Fitting a helical minibinder to a CheW-like domain

The binding site on this CheW-like domain-containing protein, from Gammaproteobacteria incertae sedis, posed a problem of mixed chemistry. Hydrophobic patches lay among arginines, polar side chains and exposed backbone groups, so a binder had to cover greasy surface while making up for any water it stripped from the polar atoms nearby. Every structure and binding outcome described here was computed, and none was measured.

Target sequence: MSGAELVDEVRCLMVPLEGGQMMLPNTAIAEIAAYDGFIAGEGYPDWLLGTVMWRSLALPLVSMEVVLGQEAPEVDARSRIAVVNTLYQKQGMPFFAVLTQGIPRLVRASLDNLSPADSGGKQMVSAEVTLDGESAVIPNLEQLEAAIKESGIDVKFVRPP

Starting minibinder, 84 residues: MSEEELEFLKKLLKYLAGIEGLPIDFKAPKEEVAMALMKYLYFEIFQEVMDLVEEGKSEEEVEKEKKKLYKEADEIVMRVLDSQ

A model of the two together, with the target as the first chain:
């Protein structure tokens, strides 16, 4: 059998957004943590909301809704942050945070349940797909990390331990 | 499914599957060592927490173990930051 073209199953999180979902592999996530507001900055693109505190680090906070061309979401008691391990900009930015609108769900993605949806070529998006009939956006982490790094936010420990 | 769609989905699944760890250089400045440890430890902890969810553990049990594991990792990181 020529099974070399088949891909394995990947454990992912379906991360709720306002009016949609983002999908990330479990291996990209350091933690799903509480959201306690952010500190805004000057000169950032509109999708880079500011910084949040996480485990003594001040992390860049991203709104994927705004990346996708929507308005920044209203936050409420369901809001969380997904802390993402960087793959490309590890030095100086070991993590960043994505604002979520609820608790992500664990899913498994494979060729059996994943279909392409819209291929509109949006910046910082690798793909738009359906998984078991649910729409999701898969961010382009290389482009997203590079864009965050251009902001000049330097992730470092806040106050000496 | 078309050949183009199949190749697209294969590349996408490969992208979703890939994270490589960062080697830790213990001779680097302590803040760099601490951040590298965070990347390794929290990656492992998140996978362990998701394993508990898949095993069907109660929400209370998962939350208790999650808090324990992250606390232990935080203590290790802080010991590195406090080192001479």
């Amino acid at each position: 059998m020529s099974g070399a073209e088949l891909v394995d199953e990947v454990r992912c999180l379906m991360v709720p957004l306002e009016g949609g979902q983002m999908m990330l592999p479990n291996t990209a996530i350091a933690e799903i943590a509480a959201y306690d507001g952010f500190i805004a900055g000057e000169g950032y693109p509109d999708w880079l909301l500011g910084t949040v505190m996480w485990r003594s680090l001040a992390l860049p906070l991203v709104s994927m809704e705004v990346v996708l061309g929507q308005e920044a979401p209203e936050v409420d008691a369901r809001s969380r942050i997904a802390v993402v391990n960087t793959l490309y900009q590890k030095q100086g930015m070991p993590f960043f945070a994505v604002l979520t609108q609820g608790i992500p769900r664990l899913v498994r993605a494979s060729l059996d349940n994943l279909s392409p949806a819209d291929s509109g070529g949006k910046q910082m998006v690798s793909a738009e797909v359906t998984l078991d009939g649910e729409s999701a956006v898969i961010p382009n982490l290389e482009q997203l990390e590079a864009a965050i790094k251009e902001s000049g936010i330097d992730v470092k420990f806040v106050r000496p331990p | 499914m078309s050949e183009e769609e199949l190749e697209f989905l294969k590349k996408l699944l490969k992208y979703l599957a890939g994270i490589e760890g960062l080697p830790i250089d213990f001779k680097a400045p302590k803040e760099e060592v601490a951040m590298a440890l965070m990347k390794y430890l929290y990656f492992e902890i998140f996978q362990e927490v998701m394993d508990l969810v898949e095993e069907g553990k109660s929400e209370e049990e998962v939350e208790k173990e999650k808090k324990k594991l992250y606390k232990e990792a935080d203590e290790i990181v802080m010991r590195v930051l406090d080192s001479q």

In the starting model, three binder helices met the target. Helix 1 laid leucines and aromatic residues against a surface that included target L111, L114, P116 and I138. Helix 2 ran from target F95 and F157, past target N26 and A30, to target R11 and R108. Helix 3 reached target I32, R55 and F157. Each round introduced one or two mutations into the template, meaning the best design up to that point. Mutations always refer to the binder, and the target's residues are marked as such.

Round 1. Versus the template, F46S was predicted to bind worse. In the middle of helix 2, F46 had rested against target L13, N26, I29, A30 and I32. Serine made a hydrogen bond to the backbone of target I29 but gave up that packing, and the neighbouring binder Q47 lost its bond to the backbone of target N26. The new hydrogen bond apparently could not repay the loss of a broad ring.

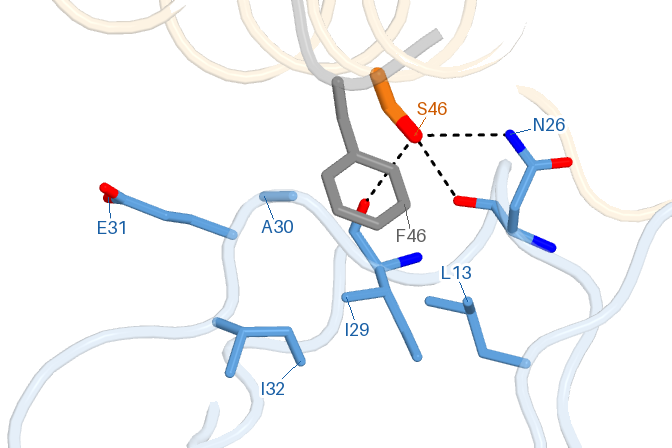
F46S beside target L13, N26, I29, A30 and I32, with the old side chain gray, the new one orange and the target's residues blue. Here and below, any dashes link polar atoms that lie close in one sampled model; some don't hold up in repeat predictions, and the text doesn't count them.

Round 2. Predicted binding by the E5D/L9A variant resembled that of the template, which was retained. On helix 1, the shorter aspartate at position 5 still reached target P116. L9 had lain against target L114, S115 and P116, whereas alanine only grazed target L111 and L114. Trimming a well-buried leucine is usually costly, so the result suggested that this one contributed less than its contacts implied.

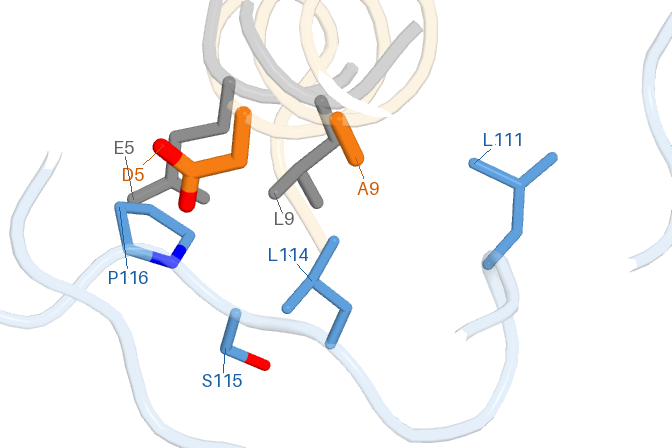
E5D/L9A with target L111, L114, S115 and P116.

Round 3. In comparison to the template, the binder carrying L9V showed essentially no change in computed affinity. Valine kept the contact with target P116 and met target L111 in place of L114 and S115. Together with the alanine result, this suggested that position 9 accepted nonpolar side chains of several sizes. The mutation was not carried forward.

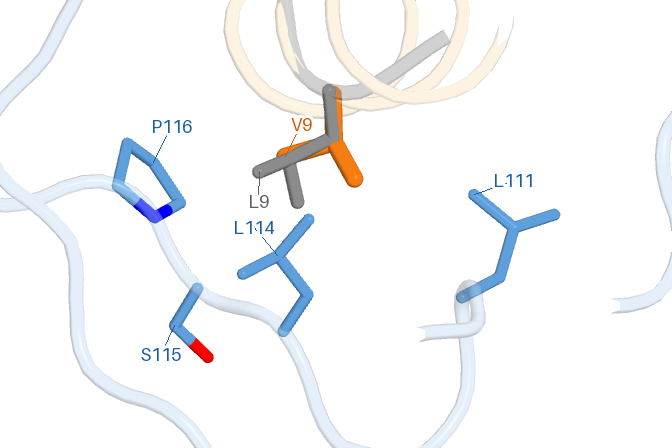
L9V next to target L111, L114, S115 and P116.

Round 4. With Y70F in place, the binder plausibly bound the target worse, according to the prediction. Y70 on helix 3 had packed against target E31 and R55 while hydrogen bonding to the backbone of target A30. Phenylalanine preserved the packing but had no hydroxyl to make the bond. A few contacts shifted elsewhere, yet the missing bond was the simplest explanation, since a backbone group covered by an interface generally needs a partner to replace water.

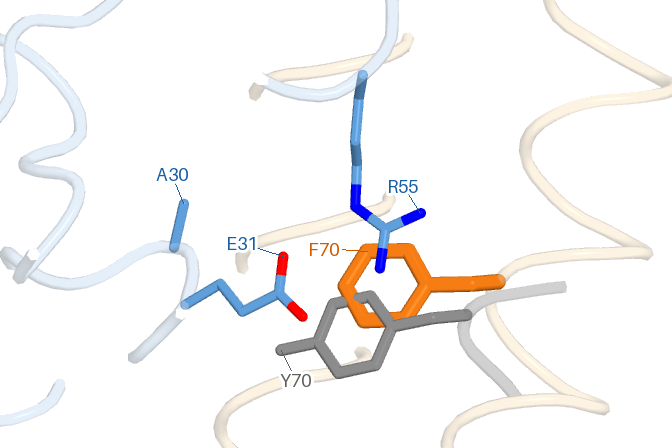
Y70F with target A30, E31 and R55.

Round 5. Modelled binding after L6P/F43L was, tentatively, unchanged, and the template stayed as it was. L6 had leaned on target L111, which proline scarcely reached. Proline often disrupts a helix, but may have been tolerated so close to the start of helix 1. On helix 2, leucine took over the contact of F43 with target T27, suggesting that this spot did not require an aromatic ring.

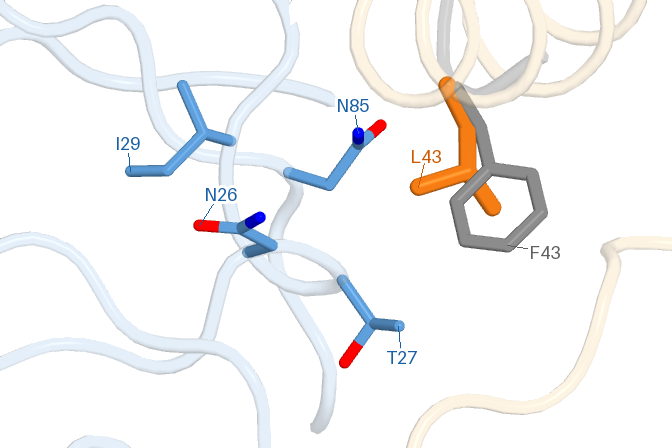
F43L among target N26, T27, I29 and N85.

Round 6. Versus the template, M50F was predicted to bind about equally well. M50 on helix 2 had only brushed target R11, L13, N26 and L106, and the larger phenylalanine settled against them. Elsewhere, binder M35 changed some of its partners and binder E31 lost touch with target F157. Fuller packing at one position thus brought no evident net benefit, and methionine was kept.

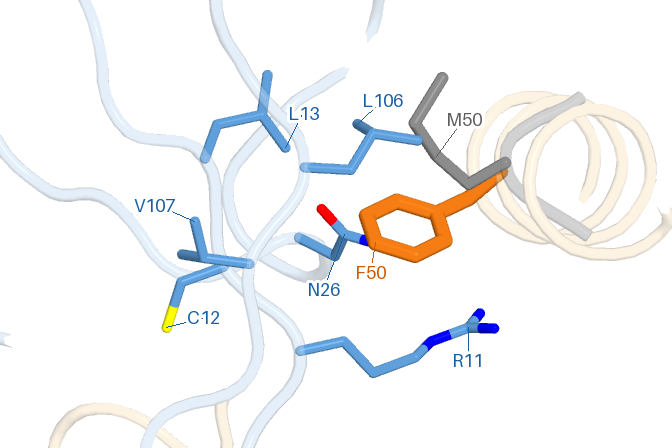
M50F facing target R11, L13, N26 and L106.

Round 7. Compared with the template, the binder carrying M1V/L81M showed no real change in predicted affinity. The terminal M1 had made only glancing contact with target L111, and valine found no steady partner. Near the end of helix 3, methionine lay against target F157 as L81 had done. One mutation was peripheral and the other conservative, which probably explained the result. Neither was adopted.

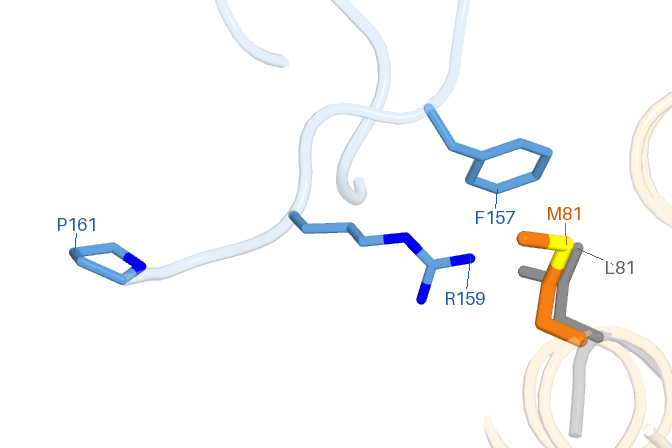
L81M near target F157, R159 and P161.

Round 8. With M38Y/Q47I in place, the binder was expected to bind far worse. It could not be placed on the target with confidence, so only the old contacts offered clues. On helix 2, M38 had sat among target W54, L57, F95 and F157, where a rigid tyrosine may have been too bulky. Q47 had hydrogen bonded to target R11 and the backbone of target N26, which an isoleucine side chain cannot do. Either mutation, or both, could have caused the loss.

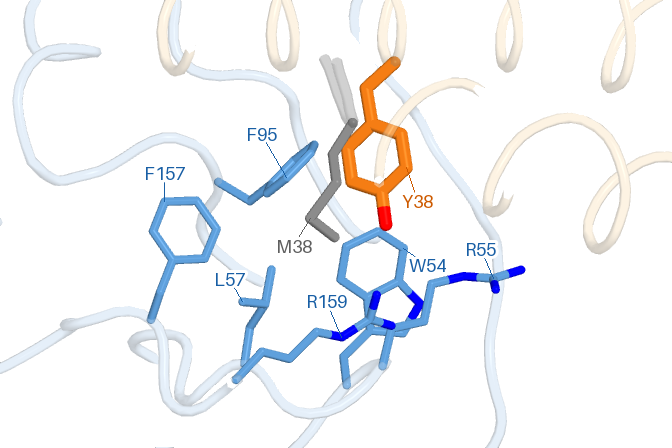
M38Y with target W54, L57, F95 and F157.

Round 9. Computed binding after K39L/D51W was, tentatively, reduced. K39 on helix 2 had hydrogen bonded to target N85 and T86 and to the backbone of target T86 and P94. Leucine still packed in that region but made none of those bonds. Farther along the helix, D51 had formed a salt bridge with target R11, while tryptophan made no lasting contact. Both mutations removed polar interactions, and this round alone could not separate their effects.

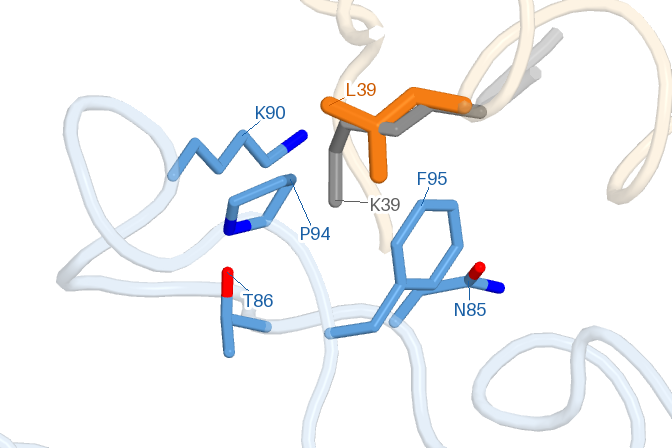
K39L beside target N85, T86, K90, P94 and F95.

Round 10. Versus the template, I19L/Q47L was predicted to bind far worse, and no reliable bound arrangement emerged. I19, in the loop after helix 1, had touched target T27, A28 and L87, and leucine changed its shape while keeping it hydrophobic. Q47L, like Q47I earlier, removed the amide that bonded to target R11 and N26. That shared feature made the loss of Q47 the leading suspect in both large setbacks, although it was never mutated alone.

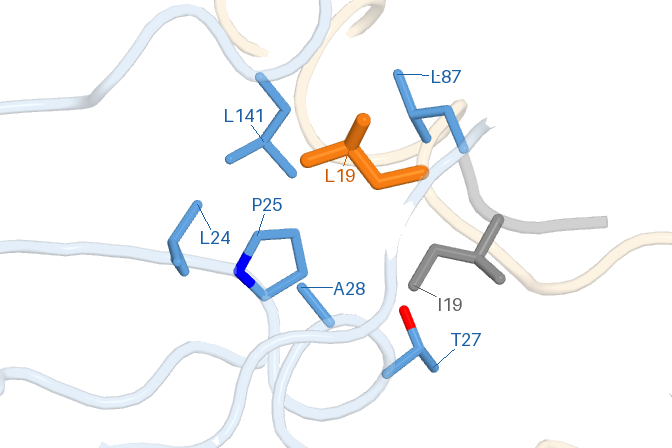
I19L with target P25, T27, A28 and L87.

Round 11. Predicted binding by the D74P/L81F variant trailed that of the template. D74 on helix 3 had formed a salt bridge with target R55. Proline hardly touched that arginine and may also have strained the helix. Phenylalanine at position 81 kept the contact with target F157 and added target R159, which also gained a salt bridge to binder D82. A reasonable reading was that damage at position 74 outweighed these additions, though the two mutations were not separated.

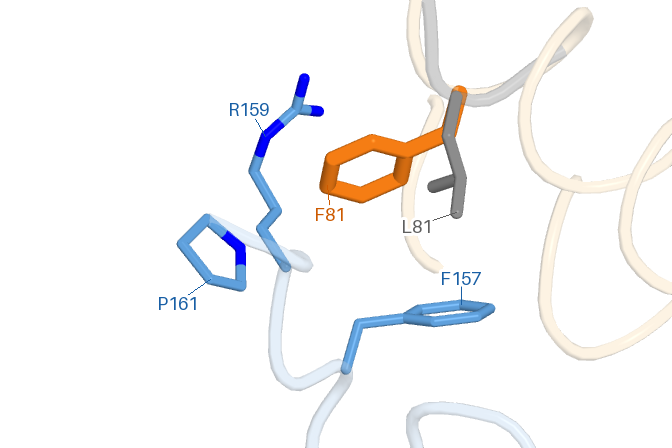
L81F alongside target F157, R159 and P161.

Round 12. In comparison to the template, the binder carrying D51Q showed about the same modelled affinity, and it was not kept. Glutamine lost the salt bridge to target R11 and barely reached that residue. The bridge seemed dispensable, perhaps because binder Q47 and E54 also engaged the same arginine. This shifted suspicion in round 9 toward K39L, although tryptophan at position 51 could have carried a cost that glutamine did not.

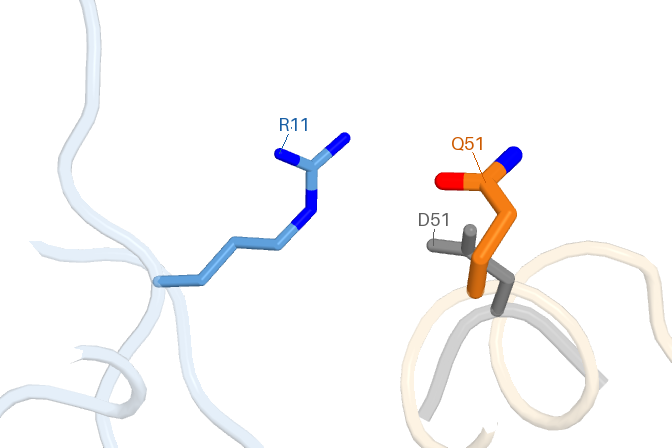
D51Q opposite target R11.

Round 13. With F46L in place, the prediction was that the binder plausibly bound worse. Leucine held on to target I29 and A30 but lost the ring's contacts with target L13, N26 and I32. Binder K39 also lost a hydrogen bond to target T86. Since both a small polar residue and a branched nonpolar one had now fallen short, the shape of the ring appeared to matter more than hydrophobicity alone.

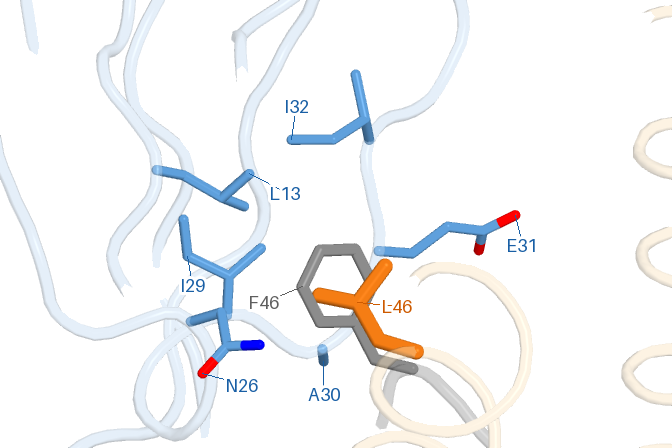
F46L among target L13, N26, I29, A30 and I32.

Round 14. Predicted binding after K39R was, tentatively, unchanged, so lysine remained. Arginine kept the hydrogen bonds to the backbone of target T86 and P94 and the packing against target P94 and F95, while dropping the other bonds to target N85 and T86. Set beside the leucine variant, this suggested that the useful feature was a long, positively charged donor able to reach the backbone carbonyls of that target loop.

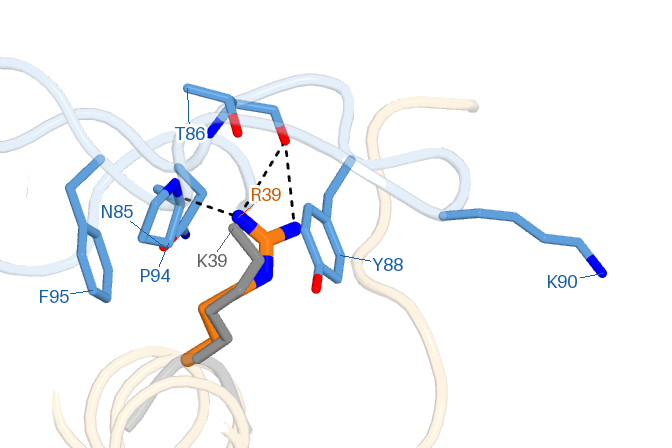
K39R with target N85, T86, P94 and F95.

Round 15. Versus the template, Y15F/M38A was predicted to bind better, and it became the new template. Y15 on helix 1 had packed against target I138 and L141 and bonded to the backbone of target P139 and L141, yet phenylalanine held no steady contact. Alanine at position 38 withdrew from target W54, L57 and F157 and only skimmed target F95. These local losses did not explain the gain. Nearby, however, binder M35 picked up target L57 and F95, and binder Y42 also reached target F95, so the smaller residue may have let helix 2 seat more comfortably. That remained a guess, because M35 had shifted similarly without benefit in rounds 6 and 12, and neither mutation was tested alone.

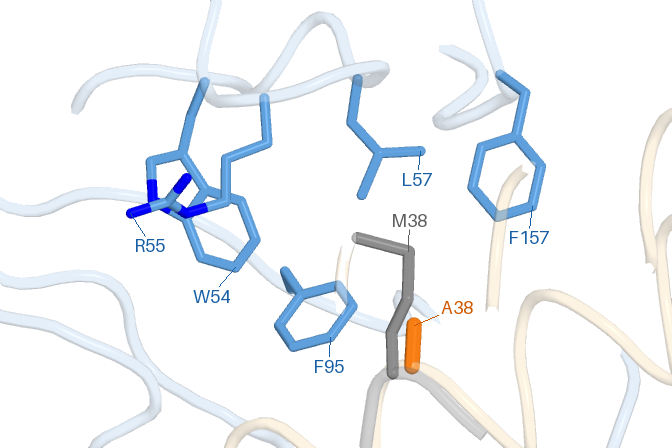
M38A facing target W54, R55, L57, F95 and F157.

Round 16. Computed binding by the D74I variant fell far behind that of the new template, and the complex could not be modelled with confidence. Isoleucine removed the negative charge that had paired with target R55 and offered the arginine only hydrocarbon. Along with the earlier proline variant, this single mutation pointed to the salt bridge as an important anchor. The contrast with D51Q was instructive, as two aspartate–arginine pairs that looked alike seemed to differ greatly in value.

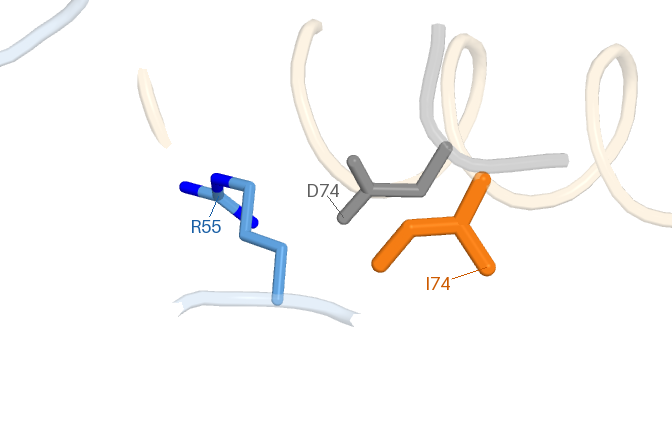
D74I, laid onto the earlier design's pose, beside target R55.

Round 17. Compared with the template, the binder carrying M35N showed a loss of predicted affinity. M35 on helix 2 had spanned target L57, P94, F95 and F157, and of these asparagine reached only P94 and F157. A short polar amide was probably a poor match for a hydrophobic patch that the long, flexible methionine could cover. The template kept M35.

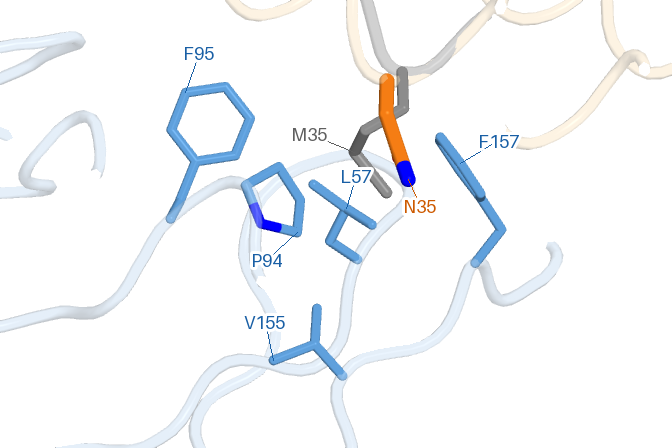
M35N with target L57, P94, F95 and F157.

Round 18. With F46H in place, the binder plausibly bound better in the prediction, and the mutation was carried forward. Phenylalanine had packed against target L13, N26, I29, A30, E31 and I32. Histidine packed only against target I29 but formed a hydrogen bond to target N26. Binder Q47 gained its own bond to that asparagine, and binder F15 came to rest on target P25. Histidine may have succeeded by combining a flat ring with polar atoms, whereas serine lacked the ring and leucine lacked both, although those two had been tried on the earlier template.

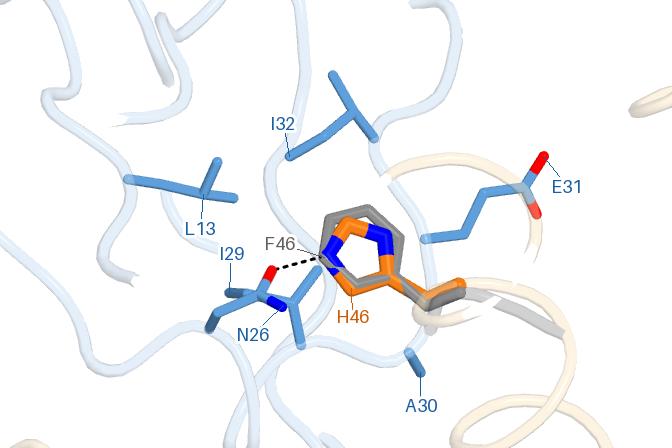
F46H beside target L13, N26, I29, A30, E31 and I32.

The best design overall carried Y15F/M38A/F46H. It was predicted to bind far better than the starting design, and its interface was modelled with confidence.

Final sequence: MSEEELEFLKKLLKFLAGIEGLPIDFKAPKEEVAMALAKYLYFEIHQEVMDLVEEGKSEEEVEKEKKKLYKEADEIVMRVLDSQ

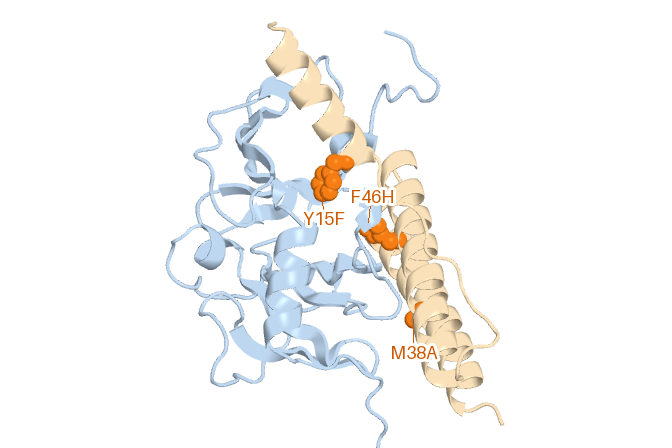
The whole final complex, with the target pale blue, the binder pale orange and the side chains of Y15F/M38A/F46H as orange spheres.

Taken together, the predictions favored a binder with well-placed polar groups on helices 2 and 3. Position 46 did best with a ring that could hydrogen bond to target N26, position 70 with a tyrosine hydroxyl for the backbone of target A30, and position 74 with an aspartate facing target R55. Less directly, they favored glutamine at position 47 for target R11 and N26, and lysine or arginine at position 39 for the backbone of target T86 and P94. For the hydrophobic patch around target L57, F95 and F157, they favored a long nonpolar side chain at binder position 35. Alanine at position 38 and phenylalanine at position 15 were supported only as a pair.

Binder positions 1, 5, 6, 9, 43, 50, 51 and 81 each tolerated at least one substitution with no predicted gain. What the predictions disfavored was losing the ring at position 46, placing a short polar residue at 35, or trading the polar groups at 70 and 74, and probably those at 39 and 47, for hydrocarbon. A bulky residue at position 38 and a proline within helix 3 also remained suspect.